# Redesigning a minibinder, side chain by side chain

The target was the dinitrogenase iron-molybdenum cofactor biosynthesis domain-containing protein from Desulfuromonas.

Target sequence: MKLCFPITDNRGLDSQTFSHFGVAPKLLVVDTQTRDVEEVLVHPPEESGSLDKVLSTLNRVKPDALAITGIGQGALDRVRQQGFIVYRAEKTIAATLARLDQQQLEQWPDTTVCTGLDDATLEELSRATGLEITIDKSC

Starting minibinder: SPPPEVIITITVRKERDGRKIVDVEVDPRELMRFIENEEDYRRLMLAIRFLIRIMEDIVEESPEPEAYFRERIRIRKIQ

Modelled complex:
Amino acid sequence: MKLCFPITDNRGLDSQTFSHFGVAPKLLVVDTQTRDVEEVLVHPPEESGSLDKVLSTLNRVKPDALAITGIGQGALDRVRQQGFIVYRAEKTIAATLARLDQQQLEQWPDTTVCTGLDDATLEELSRATGLEITIDKSC
Amino acid sequence: SPPPEVIITITVRKERDGRKIVDVEVDPRELMRFIENEEDYRRLMLAIRFLIRIMEDIVEESPEPEAYFRERIRIRKIQ
Repeated sequence: MKLCFPITDNRGLDSQTFSHFGVAPKLLVVDTQTRDVEEVLVHPPEESGSLDKVLSTLNRVKPDALAITGIGQGALDRVRQQGFIVYRAEKTIAATLARLDQQQLEQWPDTTVCTGLDDATLEELSRATGLEITIDKSC
Repeated sequence: SPPPEVIITITVRKERDGRKIVDVEVDPRELMRFIENEEDYRRLMLAIRFLIRIMEDIVEESPEPEAYFRERIRIRKIQ
């Protein structure tokens, strides 16, 4: 099976799944049988990300399924309308594959509740950048 | 004592014609203290770029033809 992950930094199977699918700059396509990985650029870093660019890339690459940790309702609806199966990913690709091997990988629910700038996203950005990023609530 | 930090305010606005406008506000004195080398600059720019892209996605998902999202973000160096 070709399982596709949104990423920002390619570290092979140790890559972390990016929590904002619709703005991901890169996809990592994993053959779950051979564990081969293929990096696919969605957009160069100077361009604005868009769901249309991610969907266009998916239609060119044609994976069997997606594995994500976060997605907005509009993006989820559009991805499913194009026929992609959407699994709930773990933090790392390796952890997601471990769950898949045990037949414990769950599909994303019918609805989603949050796509904002939440704590999980800020933690992911903090790790990716090596900085501590938080919301300033002092006002 | 705590490591240097910078507070940035990012506003992303979606216009009726679909164009997005981004504004970034930061105190230049905080910025000067934060950036001591090229690595600090690279990491800060990467963080700001990802924050902007995420905030652009948030306003794009709004059903309204005009929308905005404004956030005040604290960034600290680790160690």

All structures and changes in binding described here were predicted by computation, not measured.

## Step 1: Phe50 and Ile78

With histidine in place of the binder's Phe50 and tyrosine in place of Ile78, predicted affinity was neither gained nor lost. In the second helix, Phe50 had rested against the target's Thr8, Phe18, Pro25 and Leu125. The more polar histidine kept only Leu125 but hydrogen-bonded to the target's Pro45 backbone. Tyr78, in a loop, met the same neighbors as isoleucine. The starting design remained the template, the best design so far and the base for further replacements.

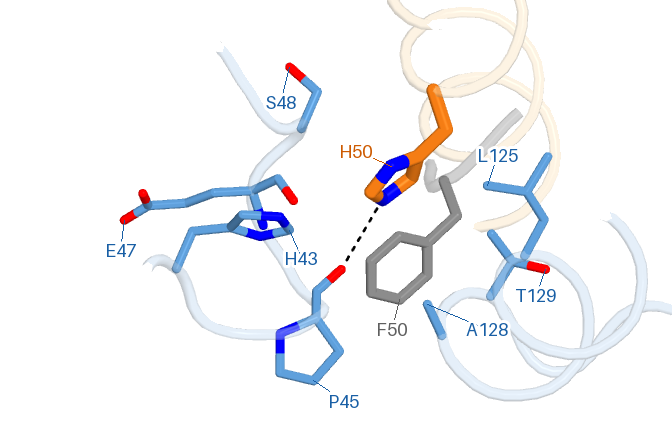
Histidine (orange) in place of Phe50 (gray), with target residues including Pro45 and Leu125 in blue. Throughout, dashed lines are the polar contacts of just the one model drawn; the text follows the consensus of the predictions, so the two can differ.

## Step 2: Arg53, Glu61 and Arg76

Once tryptophans stood in place of the binder's Arg53 and Glu61, and tyrosine in place of Arg76, the modelled interaction stayed about level with the template's. In the second helix, Trp53 traded hydrogen bonds for packing against target Val23, Pro25 and His43, while Trp61 hardly reached the target. In the third strand, Tyr76 lost the salt bridge to target Glu132 but kept the backbone pairing. None was retained.

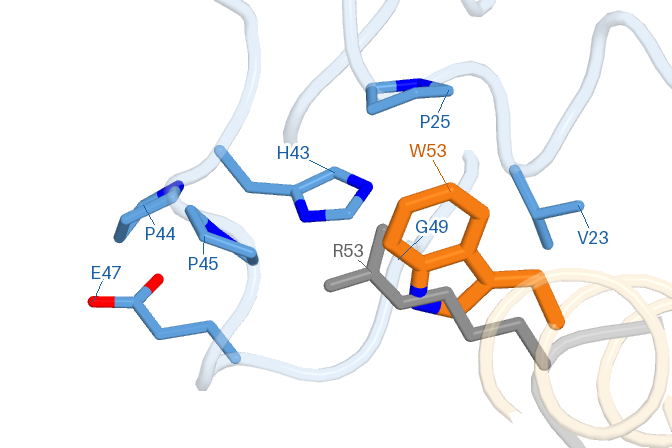
Tryptophan in place of Arg53, near target Val23, Pro25 and His43.

## Step 3: Glu56

With glutamine in place of Glu56, the binder's predicted hold was essentially unchanged. This second-helix glutamate had only brushed target Ser48, and glutamine found no lasting partner, so the negative charge seemed dispensable. The template stayed.

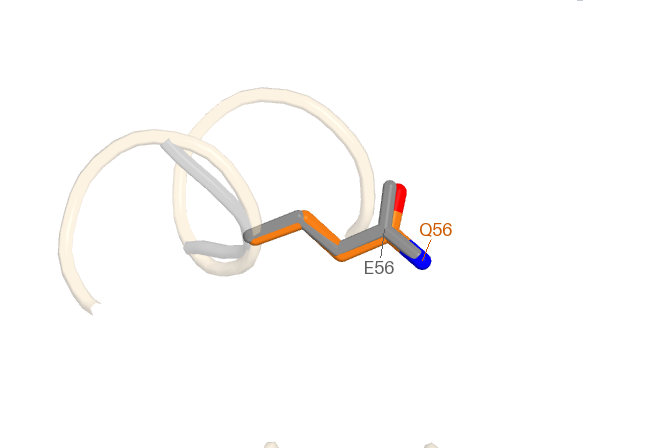
Glutamine in place of Glu56, with the old binder overlaid on the new pose and no target residue near enough to draw.

## Step 4: Phe50

Leucine in place of the binder's Phe50 resulted in no real gain or loss of predicted affinity. Of the ring's target partners, leucine kept only Leu125. As with histidine, the wider reach of phenylalanine appeared optional, though the template kept it.

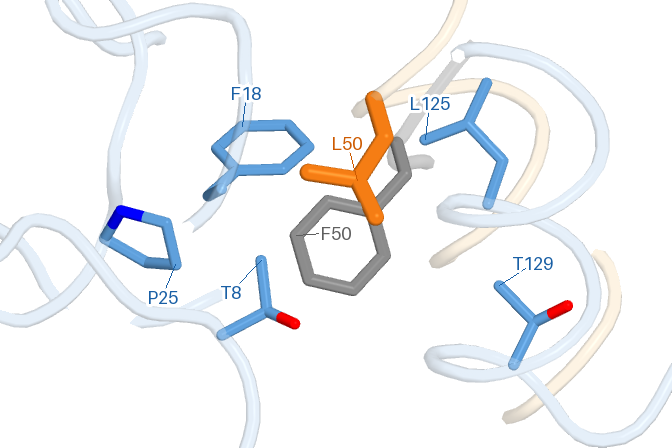
Leucine in place of Phe50, with target Thr8, Phe18, Pro25 and Leu125.

## Step 5: Phe34, Phe50 and Glu61

Once the binder had leucine in place of Phe34, glycine in place of Phe50 and proline in place of Glu61, the predicted interaction was undermined. These helical positions had touched target Leu131, the patch around Phe18, and Gly72, respectively. The variant could not be placed reliably and was dropped. Glycine and proline both tend to destabilize helices, which is one possible cause.

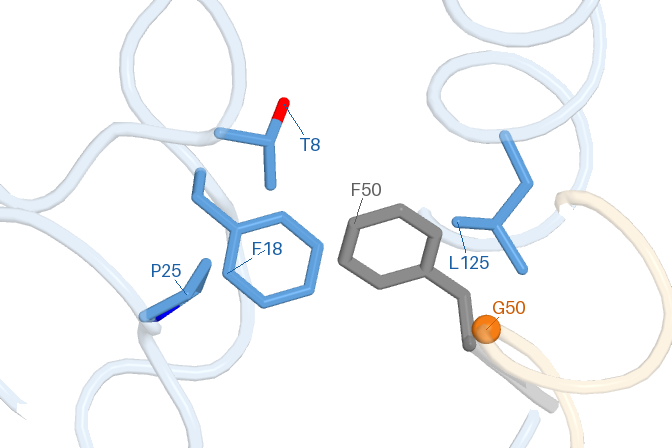
Glycine in place of Phe50, overlaid on the earlier pose beside target Thr8, Phe18, Pro25 and Leu125.

## Step 6: Ala47, Arg72 and Lys77

With leucine in place of Ala47, glutamate in place of Arg72 and arginine in place of Lys77, the binder's computed hold loosened. Helical Ala47 had sat against target Thr129, strand residue Arg72 had formed a salt bridge with target Asp136, and loop residue Lys77 had grazed target Leu131. Crowding or charge repulsion could have been responsible, but the new pose was too uncertain to tell. The template stood.

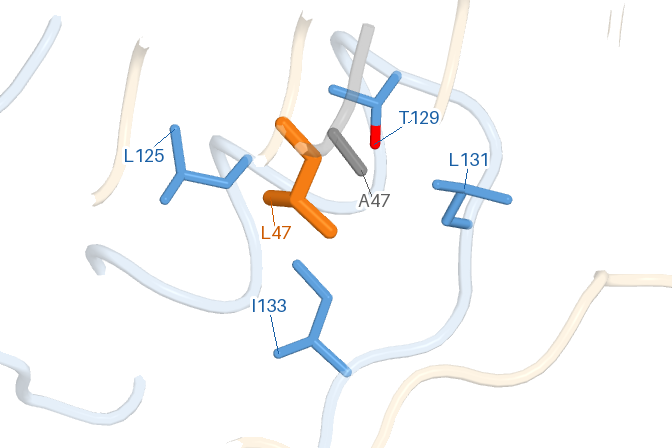
Leucine in place of Ala47, with target Leu125, Thr129, Leu131 and Ile133.

## Step 7: Arg74, Arg76 and Ile78

As a result of glycine in place of the binder's Arg74, glutamate in place of Arg76 and alanine in place of Ile78, much predicted affinity was lost. The arginines had paired with the target backbone at Thr134 and Glu132 and formed salt bridges to its Asp136 and Glu132, while Ile78 lay against target Gly130 through Glu132. No trustworthy pose emerged, and the set was discarded. A floppier, more negative strand plausibly suited this acidic edge poorly.

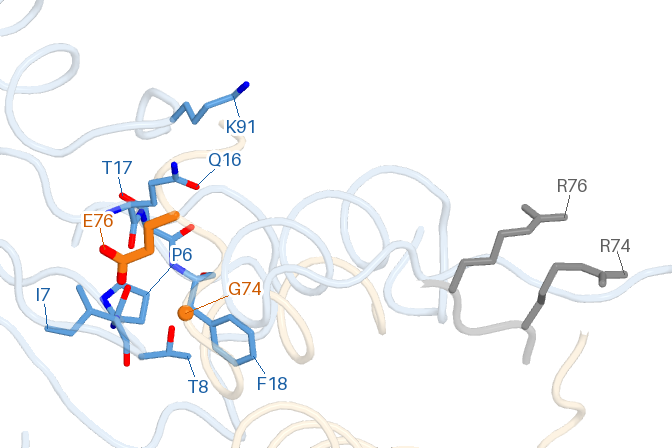
Glycine and glutamate in place of Arg74 and Arg76, overlaid on the earlier pose, with target residues including Thr8, Phe18 and Lys91.

## Step 8: Glu56 and Glu71

Once arginine was in place of the binder's Glu56 and threonine in place of Glu71, the modelled interaction weakened. Arg56 found no stable partner. In the third strand, Glu71 had leaned on target Leu117 and Ile135, which the shorter threonine scarcely reached. Either that lost packing or the charge reversal at position 56 could have mattered, and neither replacement was kept.

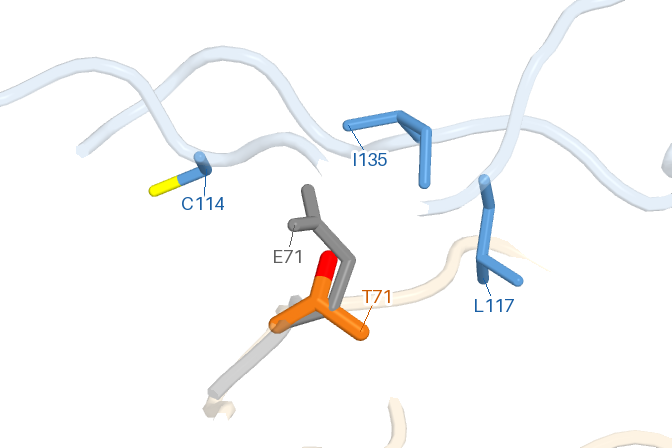
Threonine in place of Glu71, with the old binder overlaid on the new pose near target Cys114, Leu117 and Ile135.

## Step 9: Ile7 and Ile58

With valine in place of Ile7 and lysine in place of Ile58, the binder's predicted grip slackened. Ile7, in the first strand, had touched target Asp136, and Ile58, in the second helix, had touched target Gly116. Without a dependable new pose, the contacts offered no explanation. Both isoleucines stayed.

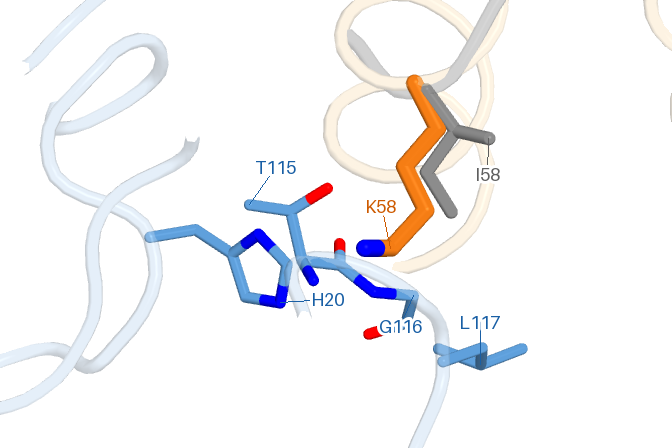
Lysine in place of Ile58, overlaid on the earlier pose near target His20, Gly116 and Leu117.

## Step 10: Leu44

Tyrosine in place of the binder's Leu44 left predicted affinity about where it was. Both side chains only skimmed target Leu131 from the second helix, suggesting a peripheral position. Elsewhere, binder Leu51 gained contact with target Ile133, while binder Phe34 and Ile75 lost some packing. The template was unchanged.

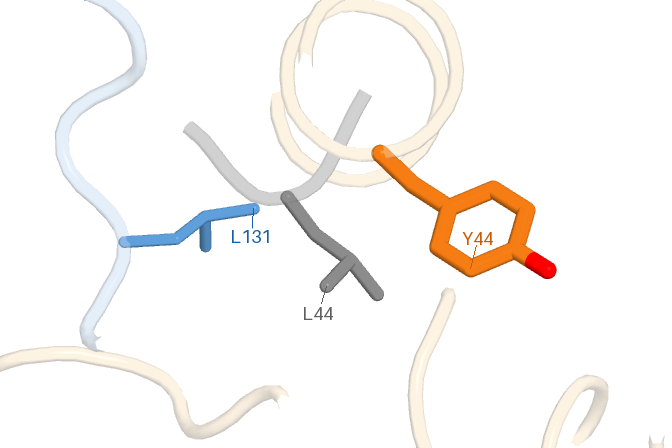
Tyrosine in place of Leu44, beside target Leu131.

## Step 11: Leu44, Leu46 and Arg74

Once the binder carried tyrosine in place of Leu44, tryptophan in place of Leu46 and threonine in place of Arg74, the computed interaction was undermined. Helical Trp46 kept target Thr129 and also reached its Pro45. Thr74 preserved the backbone pairing but lost both packing and a salt bridge with target Asp136. Since Tyr44 alone had been neutral, suspicion fell on the other two replacements. All were set aside.

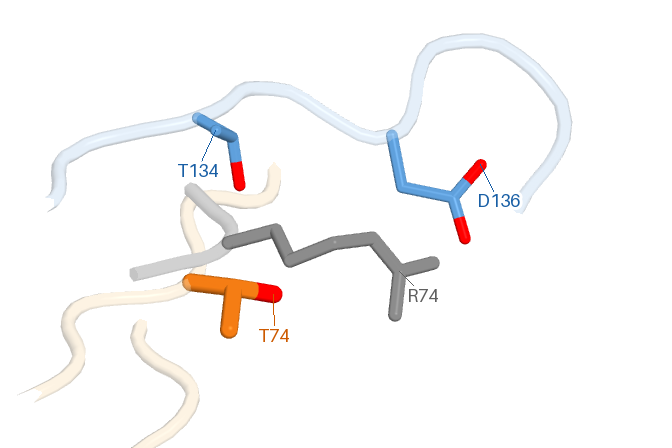
Threonine in place of Arg74, opposite target Thr134 and Asp136.

## Step 12: Asp57 and Lys77

With glutamate in place of Asp57 and glutamine in place of Lys77, the binder's predicted hold tightened greatly. Asp57, in the second helix, had rested on target Val23. Glutamate, one carbon longer, hydrogen-bonded to target His20. Binder Leu51 and Ile54 also gained packing against target Ile133 and Val23, respectively, while position 77 still only grazed target Leu131.

The extra reach was an appealing explanation, although the replacements were not tested separately. Both entered the template.

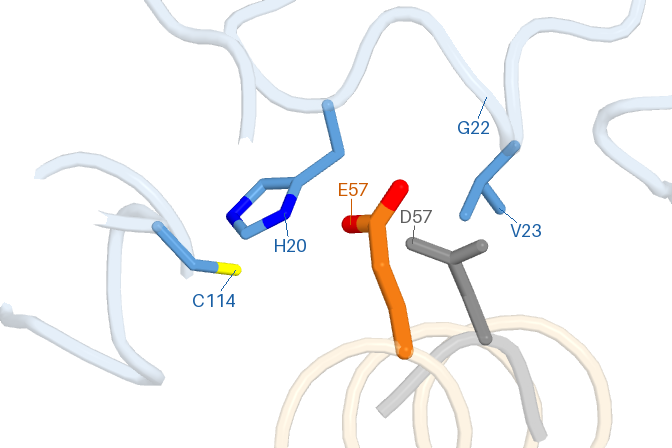
Glutamate in place of Asp57, with target His20, Gly22, Val23 and Cys114.

## Step 13: Leu46, Arg53 and Ile58

As a result of arginines in place of the binder's Leu46 and Ile58, and glycine in place of Arg53, much predicted affinity was gained. Where Leu46 had touched target Thr129, Arg46 donated a hydrogen bond to the target's Ala128 backbone. Gly53 gave up most of arginine's contact with target Val23, Ser48 and Gly49, and Arg58 only brushed isoleucine's former partner, target Gly116.

Meanwhile, binder Arg49 engaged the target loop at Glu46 and Glu47. Removing a bulky side chain may have let that loop settle differently against the helix, but no single replacement could be credited. All three joined the template.

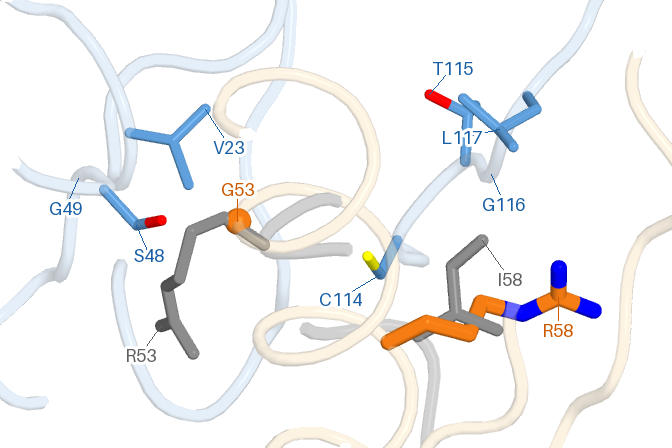
Glycine in place of Arg53 and arginine in place of Ile58, with target Val23, Gly49, Cys114 and Gly116.

## Step 14: Arg72 and Ile73

Once lysine was in place of the binder's Arg72 and leucine in place of Ile73, the modelled interaction was severely undermined. Lys72 kept arginine's interactions with target Asp136, and Leu73 gained packing against target Ile135, although binder Glu61 lost its packing against target Gly74. These contacts did not explain so large a drop. The template kept its third strand.

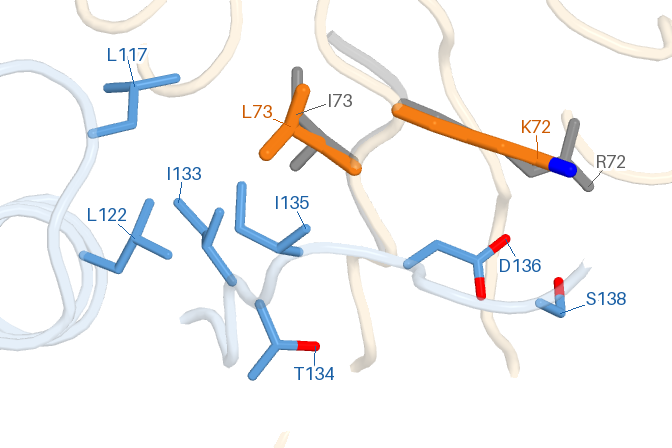
Lysine and leucine in place of Arg72 and Ile73, along target Ile133 through Asp136.

## Step 15: Arg49

With asparagine in place of Arg49, the binder's predicted hold tightened. Asparagine preserved the hydrogen bonds to the target's Pro45 and Glu46 backbone, while its packing shifted from target Glu46 and Glu47 to Glu47 and Ser48. Binder Arg46 and Ile52 gained contact with target Thr129 and Ser48, respectively. A shorter hydrogen-bond donor may have drawn helix and loop closer. This became the template.

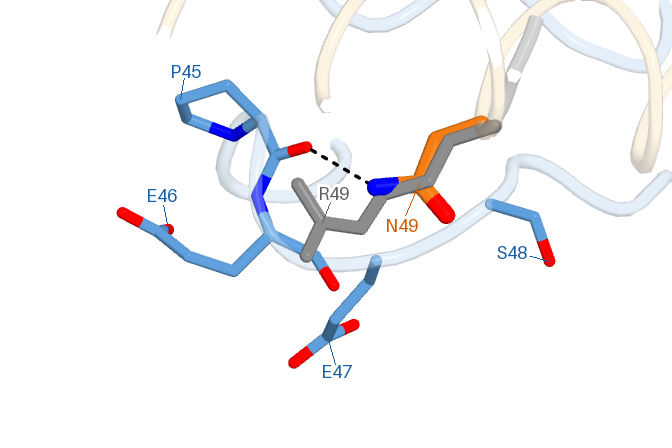
Asparagine in place of Arg49, beside target Pro45 through Ser48.

## Step 16: Arg74

Lysine in place of the binder's Arg74 brought neither gain nor loss in predicted affinity. It kept the backbone pairing with target Thr134 and the packing against target Asp136, but not the salt bridge, which therefore seemed nonessential. Arginine stayed.

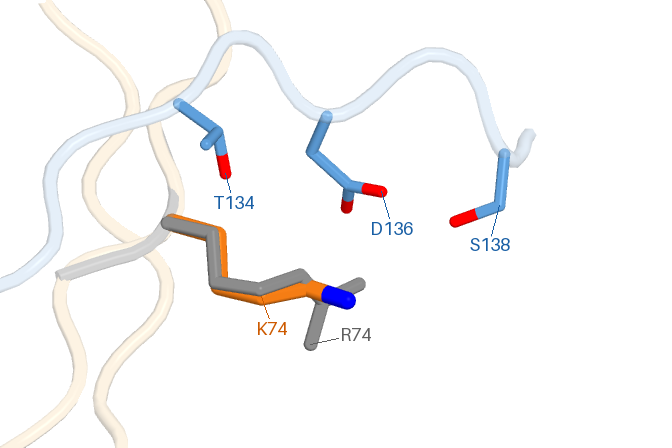
Lysine in place of Arg74, with target Thr134, Asp136 and Ser138.

## What this target wants

The best design came from step 15 and was predicted to bind far better than the start, with a confidently modelled interface. It carried Arg46, Asn49, Gly53, Glu57, Arg58 and Gln77.

Final sequence: SPPPEVIITITVRKERDGRKIVDVEVDPRELMRFIENEEDYRRLMRAINFLIGIMEERVEESPEPEAYFRERIRIRQIQ

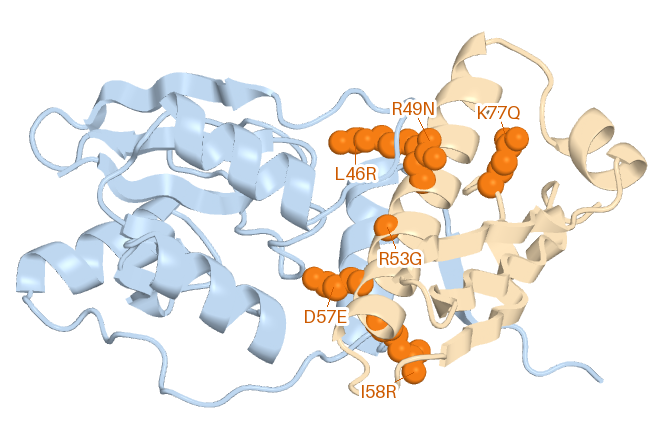
The final complex, with the target pale blue, the binder pale orange and the changed side chains as orange spheres.

The predictions favored a second helix with a hydrophobic center, where Phe50, Leu51 and Ile54 gathered around target Leu125, though position 50 also accepted leucine. Around that center they favored polar side chains of suitable length. The clearest case was a short amide at position 49, facing the target's Pro45 loop. Glu57, bonding to target His20, and Arg46, reaching target Ala128 and finally Asp9, each arrived within a successful group, as did the small Gly53.

They also favored a third strand whose positions 72, 74 and 76 paired with the target backbone at Asp136, Thr134 and Glu132. Arginines suited this acidic edge, although not every salt bridge was needed. The things to avoid were combinations that put short or acidic residues at those positions, or glycine at 50 together with proline at 61. Even the mild-looking pair of Lys72 and Leu73 cost a great deal of predicted affinity.